Biochemist: A phenylalanine sits amid the glutamates of this mostly helical site, on a thermonuclease family protein from Pseudomonadota.

The target sequence is MVRYLILLGLVLQAGQILADTIAGRVVGVSDGDTITVLRDKEQIKIRLAGIDAPEKAQAFGNVAKQRMADMVFGKDVRVDAKKKDKYGRSIGRVWVASAECQSSDCPKTLDAGMALLTMGLAWHYKKYEKEQPEEERGQYSFAEIEARGKRVGLWSDPKPVPPWEWRHRDKTNDSD

The starting minibinder, 65 residues long, is MEQTKTREELDMVVNMFRAGEITKTEAQNALGYLARELKKRVERSGELRRLYKLAQRYLALVAAA

This is the structural model for those sequences.
């Protein structure tokens, strides 16, 4: 009885960090890990959870941006957002229909962030991995490891520079 | 066919960990994911059961390192 009350209390506290589901059309792609979703008349800036894409001026930055755009631009997406960052962006997973589905109600089964990891166009962002659910964390870790092992995308470079190191080299205080 | 790919995936993660190419945490996360995927299918194949047990042994190896 006491054990269940403690567990129920912990569940209630975790539930106070409410997930938000955003549904809308992608009207902007700023880079490989940042998009803008139009929901009704509101433009919502989304930072993809769990990944860090190369910066615009960094190697593979334009490729990552273009591939994100190919997957999501002009399409309806579902964003499973958990929180906002200090810049007001909603942080979440972005789900989109496969390009191969042509029906009017295609399921949104493509995880755009994981797709970039698999293509070697983003890094699994380990700094906040404890905030990722265990299954998502494992999925993202393996997707990156597989890309590394196959030397695809940015992993074709034997010494790739992570975006967080790239930003730091000019004393840029970007915490993304 | 799928069992061969899964064995290669398990071995790749462990070999990259042993070579220092990925961290203990990265290896644990990836092996954990692969083990959970194998567990979902283990009742269909004895080879998948052996691979699931191999994933558990690899997790123990990484934890002890």
């Amino acid at each position: 009885m006491v054990r269940y009350l403690i567990l129920l209390g912990l569940v209630l506290q975790a539930g106070q960090i409410l997930a938000d589901t955003i549904a809308g059309r992608v009207v902007g792609v700023s880079d490989g890990d940042t998009i803008t979703v139009l929901r009704d008349k509101e433009q919502i800036k989304i930072r993809l959870a769990g990944i860090d894409a190369p910066e615009k001026a960094q190697a593979f930055g334009n490729v990552a941006k273009q591939r994100m755009a190919d997957m999501v631009f002009g399409k309806d997406v579902r964003v499973d957002a958990k929180k906002k960052d200090k810049y007001g962006r909603s942080i979440g997973r972005v789900w989109v229909a496969s390009a191969e589905c042509q029906s009017s109600d295609c399921p949104k089964t493509l995880d755009a962030g994981m797709a970039l990891l698999t293509m070697g166009l983003a890094w699994h962002y380990k700094k906040y991995e404890k905030e990722q659910p265990e299954e998502e964390r494992g999925q993202y870790s393996f997707a990156e490891i597989e890309a590394r092992g196959k030397r695809v995308g940015l992993w074709s470079d034997p010494k790739p520079v992570p975006p967080w190191e790239w930003r730091h080299r000019d004393k840029t205080n970007d915490s993304d | 066919m799928e069992q061969t790919k899964t064995r290669e995936e398990l071995d790749m993660v462990v070999n990259m960990f042993r070579a220092g190419e990925i961290t203990k945490t990265e290896a644990q996360n990836a092996l954990g994911y692969l083990a959970r995927e194998l567990k979902k299918r283990v009742e269909r194949s004895g080879e998948l059961r052996r691979l699931y047990k191999l994933a558990q042994r690899y997790l123990a190896l990484v934890a002890a390192a």

How do they meet?

Structural biologist: The structures and binding outcomes here are all computed, with no measurement behind them. Residues numbered above 100 are the target's, and the rest are the binder's. That phenylalanine, F142, touches E9, M12 and V13 on the binder's first helix and A30, Y33 and L34 on its second. Around them, E26 forms salt bridges with K126 and R148, and R36 with E134. Each mutant is made from and compared with the template, meaning the best design so far.

Biochemist: Can you tell me if E9->Y + Y33->Q makes this a weaker binder?

Structural biologist: Yes, it is predicted to be far weaker. In the template, both residues touch F142, and the Y33 ring also lies against G138 and Q139. The mutant has no reliable placement. Losing that broad ring may be costly, but the two mutations cannot be separated.

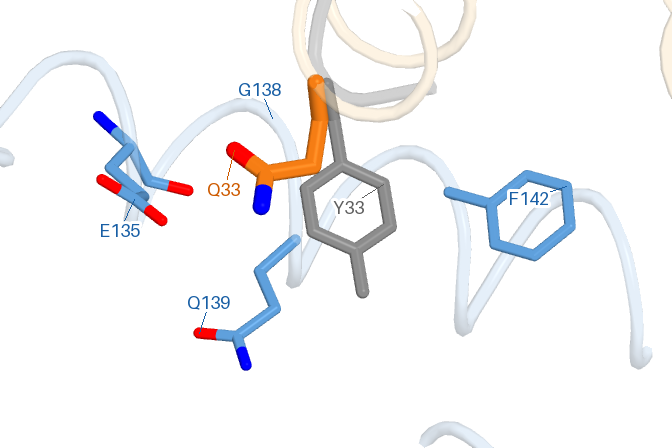
Y33->Q is overlaid on the template's pose, with the old side chain gray, the new one orange, and target E135, G138, Q139 and F142 blue. The close-ups each come from a single predicted structure, whose polar contacts are dashed; the text follows the consensus of the predictions, so the two can differ.

Biochemist: Is I22->W + N29->L favourable or unfavourable for binding?

Structural biologist: Unfavourable, by prediction. I22, in the loop between the binder's first two helices, rests against I145, while N29 on the second helix hydrogen-bonds to E129 and touches R137. The new contacts are uncertain. Tryptophan may crowd the loop, and leucine may suit those charged neighbours poorly.

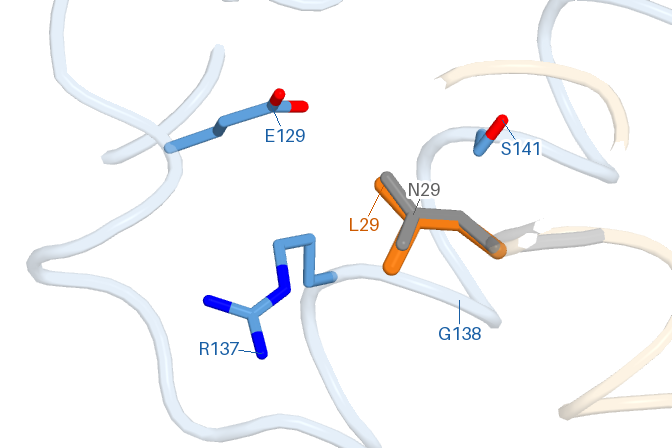
N29->L is overlaid on the template's pose beside target E129, R137, G138 and S141.

Biochemist: Does Y33->Q + L34->P reduce binding?

Structural biologist: Yes, predicted binding falls sharply. Both original side chains lie against F142, and no dependable pose emerges without them. Proline also lacks the backbone hydrogen-bond donor a helix needs, so it may distort the second helix.

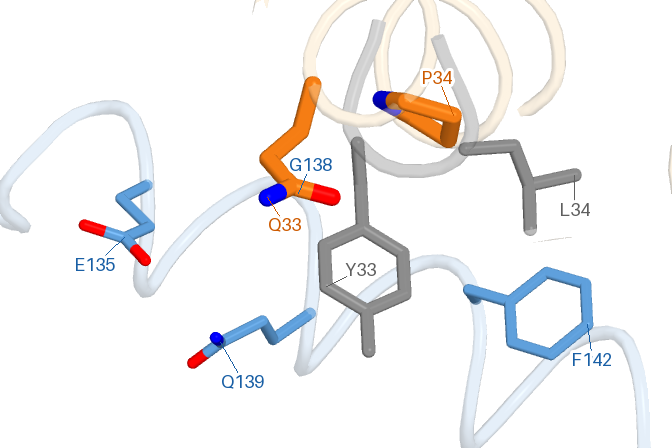
Y33->Q + L34->P is shown with target E135, G138, Q139 and F142.

Biochemist: Is E26->L + N29->E worth pursuing?

Structural biologist: Not for binding, which is predicted to be about unchanged, so the template stays. On the second helix, L26 gives up the salt bridges to K126 and R148 and leans on S141 and I145. E29 pairs with K126 and R137 and hydrogen-bonds to S141, though it sits near the like charge of E129. Gains and losses plausibly cancel.

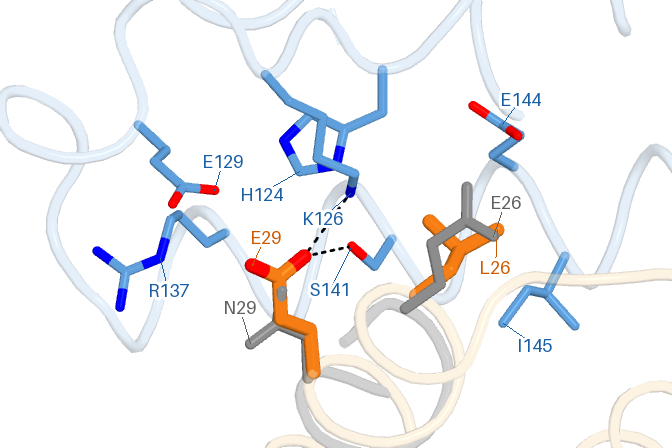
E26->L + N29->E is shown with target H124, K126, E129, R137, S141, E144 and I145.

Biochemist: Would you expect E9->M + N29->L to bind less well than the template?

Structural biologist: Yes, much weaker binding is expected. Methionine removes a negative charge near E146, which sounds helpful, while leucine cannot make the hydrogen bond from N29 to E129. With the mutant's position unresolved, the contacts do not explain so large a drop.

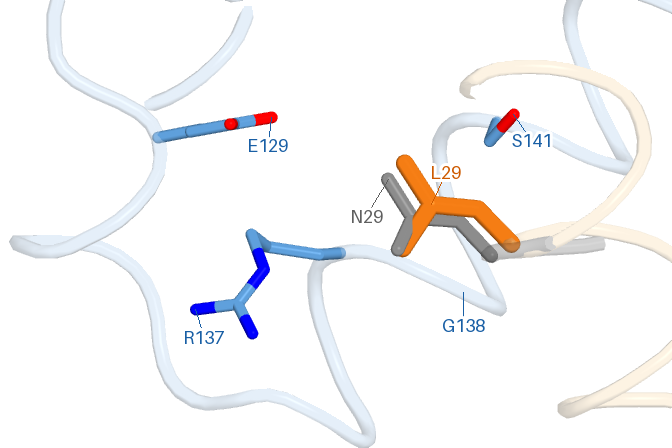
N29->L is shown with target E129, R137, G138 and S141.

Biochemist: I wonder whether N29->Y + R36->H makes a weaker binder.

Structural biologist: Yes, weaker in the prediction, and without a trustworthy pose. R36 reaches from the second helix to pair with E134, and the shorter, mostly neutral histidine probably cannot replace it. Tyrosine may also be bulky for the spot beside E129 and R137.

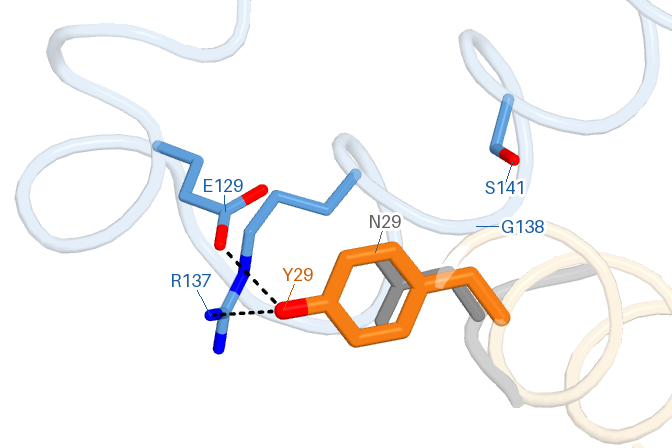
N29->Y is shown with target E129, R137, G138 and S141.

Biochemist: Tell me whether E9->W + Y33->T is favourable or unfavourable.

Structural biologist: Strongly unfavourable, as modelled. Both mutations alter neighbours of F142, and where the mutant sits is unclear. Threonine is small and a poor helix former, so it is unlikely to cover G138, Q139 and F142 as tyrosine does, though W9 may share the blame.

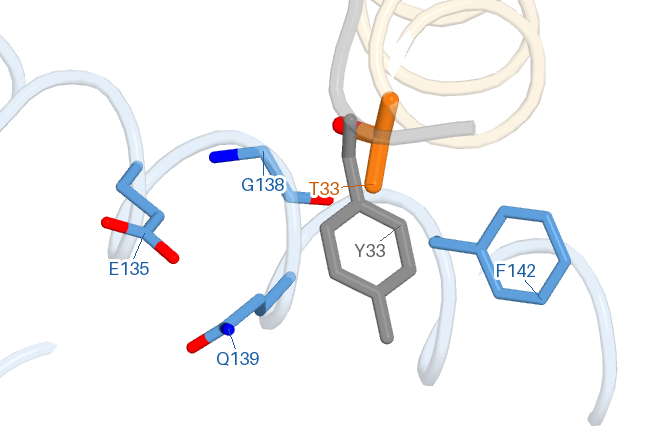
Y33->T is shown with target E135, G138, Q139 and F142.

Biochemist: Does E9->I + N29->Q reduce binding to the target?

Structural biologist: Yes, it reduces predicted binding. Isoleucine puts a branched hydrocarbon where E9 meets F142, and glutamine lengthens the amide side chain that reaches E129. Both seem chemically reasonable, and there is no settled pose to explain the loss.

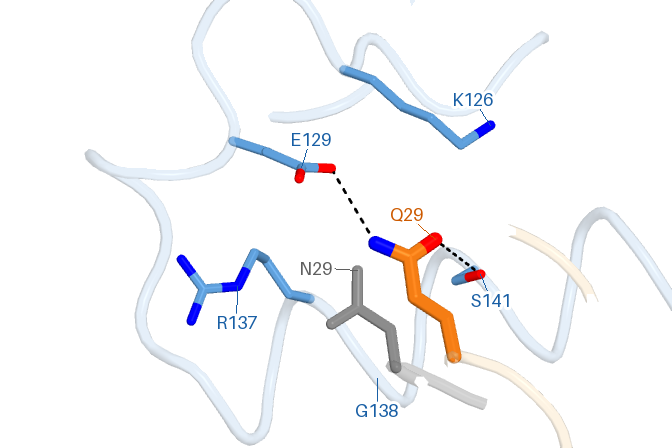
N29->Q is shown with target K126, E129, R137, G138 and S141.

Biochemist: Is R36->Y + K40->Y worth pursuing for binding?

Structural biologist: No, it is predicted to bind far worse. R36 pairs with E134, while K40, a helical turn along, only grazes E135. The tyrosines cannot be placed with confidence, but removing positive charges beside this acidic patch probably sacrifices attraction.

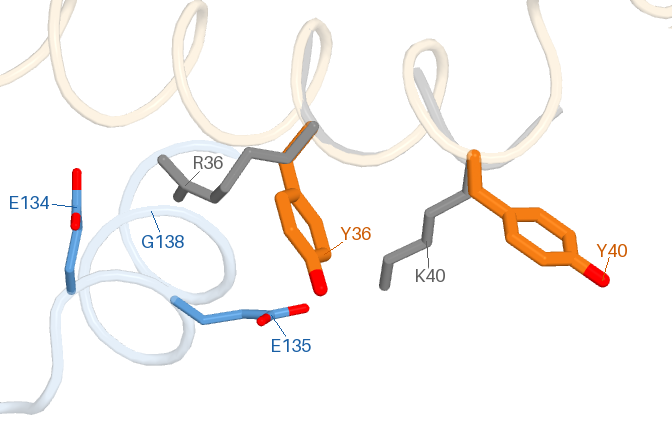
R36->Y + K40->Y is overlaid on the template's pose beside target E134, E135 and G138.

Biochemist: Would you anticipate weaker binding from M12->L + Y33->W?

Structural biologist: No, better binding is predicted, and this mutant becomes the template. L12 trades F142 for I145 while staying against E146. W33 keeps the tyrosine's contacts with G138, Q139 and F142 and extends to E135. V13 also gains I145, and A30 gains S141. The fit seems snugger, though neither mutation can take sole credit.

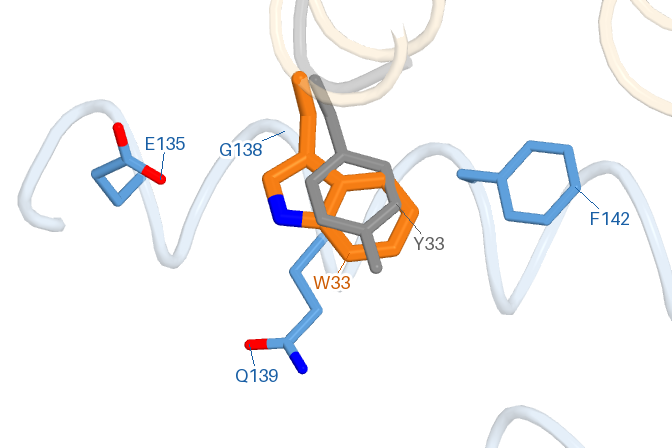
Y33->W is shown with target E135, G138, Q139 and F142.

Biochemist: Can you tell me if E37->K + R41->H weakens the binder?

Structural biologist: It is predicted to bind far more strongly, in fact, and both mutations join the template. E37, on the second helix, sits near the like charge of E135. Neither K37 nor either residue at 41 holds a steady target contact, and N29 loses its hydrogen bond to E129. Relief of repulsion is the likely reason, although H41 may contribute.

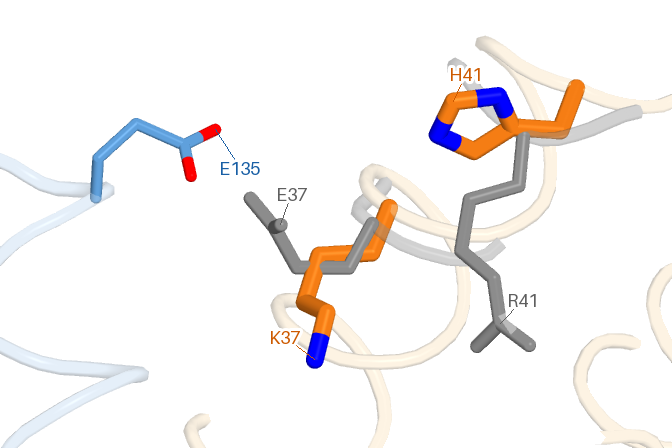
E37->K + R41->H is shown with target E135.

Biochemist: Is V13->L + E21->R favourable or unfavourable?

Structural biologist: Very unfavourable, by prediction. L13 touches F142 and I145 just as valine does. In the template's loop, E21 forms a salt bridge with R151. R21 keeps the backbone hydrogen bond to R148 but confronts R151 with another positive charge. That reversal is the likelier culprit, though leucine's extra bulk could matter.

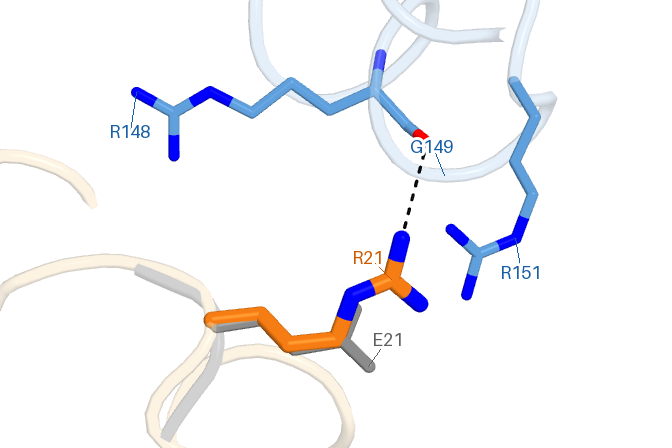
E21->R is shown with target R148, G149 and R151.

Biochemist: Does E9->Y + M16->V reduce binding?

Structural biologist: Yes, computed binding drops steeply. Y9 still touches F142. M16, on the first helix, reaches R148 and G149, whereas the shorter valine meets I145 instead. L12 picks up G149, but E26 loses its salt bridge to R148. Methionine's reach may help secure this edge, although its effect is not isolated.

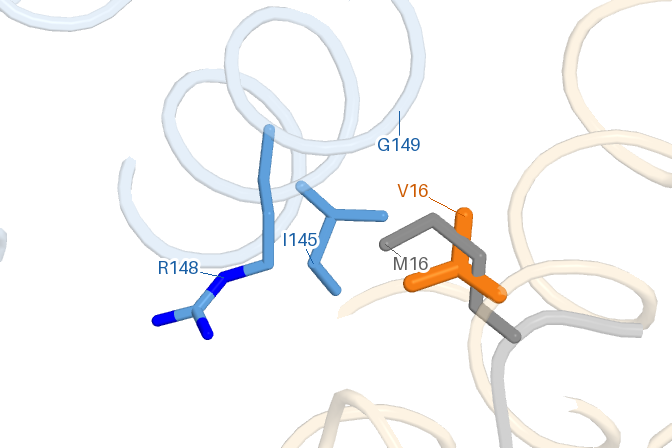
M16->V is shown with target I145, R148 and G149.

Biochemist: Is A30->I + W33->Y worth pursuing?

Structural biologist: No, it is expected to bind much worse, and no convincing pose appears. W33 covers the surface from E135 to F142, but tyrosine serves there in the starting design. Suspicion therefore falls on position 30, where alanine tucks against S141 and F142, perhaps leaving no room for isoleucine.

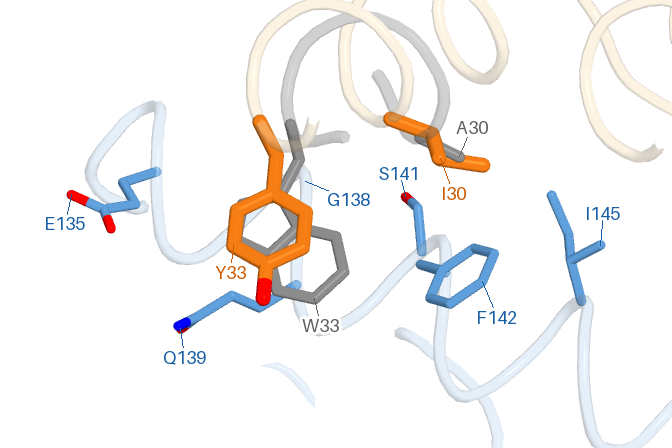
A30->I + W33->Y is shown with target E135, G138, Q139, S141, F142 and I145.

Biochemist: Would you expect V14->H + W33->Y to bind less well than the template?

Structural biologist: No, comparable binding is expected, and the template stays. Position 14, on the first helix, has no lasting target contact with either side chain. Y33 touches the same residues as W33, and N29 regains its hydrogen bond to E129. Either ring seems adequate, which strengthens the case against isoleucine at 30.

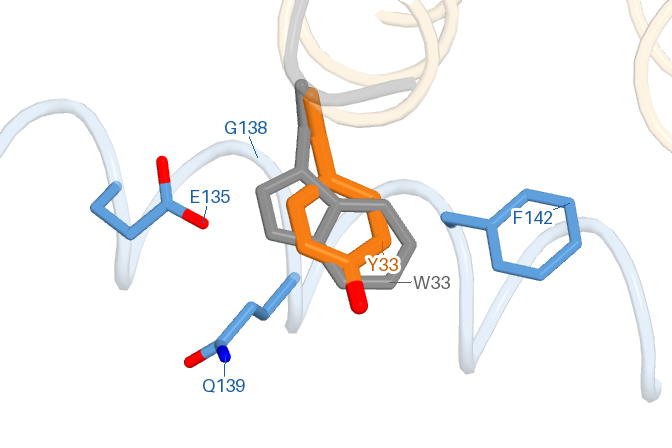
W33->Y is shown with target E135, G138, Q139 and F142.

Biochemist: I wonder whether E26->I + R36->K gives a weaker binder.

Structural biologist: Yes, a far weaker one, as modelled. I26 touches K126 and I145 but forfeits the salt bridges to K126 and R148. R36 pairs with both E134 and E135 in this template, and lysine keeps only E134. Unlike the earlier L26 mutant, this one has no E29 to take over K126, which may partly explain the difference.

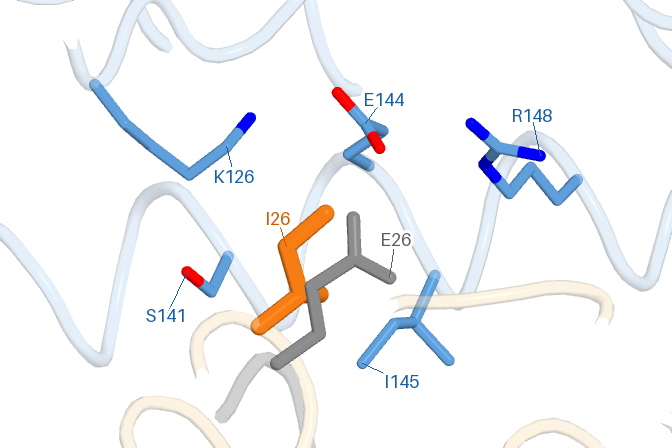
E26->I is shown with target K126, S141, E144, I145 and R148.

Biochemist: Tell me whether L12->H + L34->V is favourable or unfavourable.

Structural biologist: Strongly unfavourable in the prediction. L12 rests on E146, whereas H12 lies against I145 and G149 and hydrogen-bonds to the I145 backbone. V34 still touches F142, so the contacts alone do not explain the loss. Valine may cover the ring less fully, or partly burying histidine may be costly.

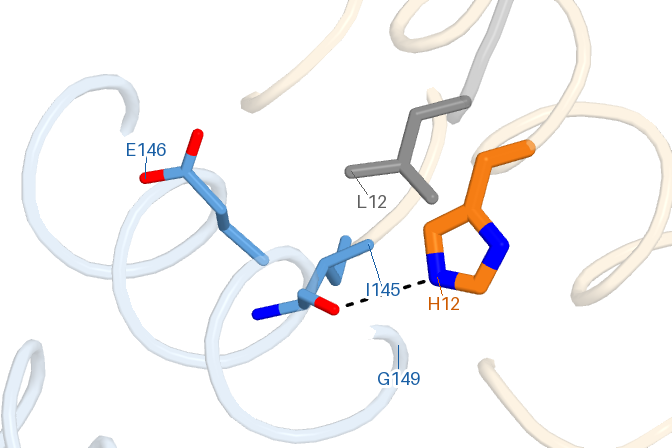
L12->H is shown with target I145, E146 and G149.

Biochemist: Which design is best overall?

Structural biologist: The one carrying M12->L + Y33->W + E37->K + R41->H. It is predicted to bind far better than the start, with a confidently modelled interface.

Its sequence is MEQTKTREELDLVVNMFRAGEITKTEAQNALGWLARKLKKHVERSGELRRLYKLAQRYLALVAAA

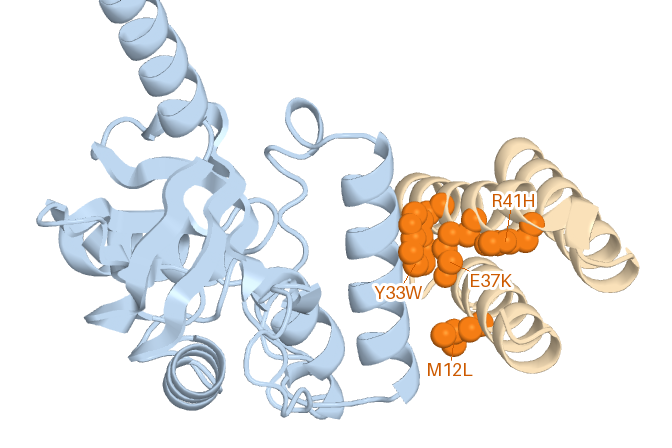
The whole final complex is shown with the target pale blue, the binder pale orange, and side chains that differ from the start as orange spheres.

Biochemist: So what does this target want from a binder?

Structural biologist: The predictions favour close packing around F142 and I145, supplied by V13, I22, L34, a small alanine at 30 and an aromatic ring at 33, either tryptophan or tyrosine. L12 and the long M16 extend the cover to E146, R148 and G149. Around that core they favour complementary charges: E21 facing R151, E26 facing K126 and R148, R36 facing E134 and E135, and apparently no acid at 37.

Because the mutations come in pairs, these preferences are inferences. Every mutant replacing E9 fares worse despite nearby E146, so that glutamate is safest kept. The predictions argue against bulk at 30, a small or nonaromatic polar residue at 33, proline or valine at 34, a positive charge at 21, and giving up the surrounding salt bridges without replacing them.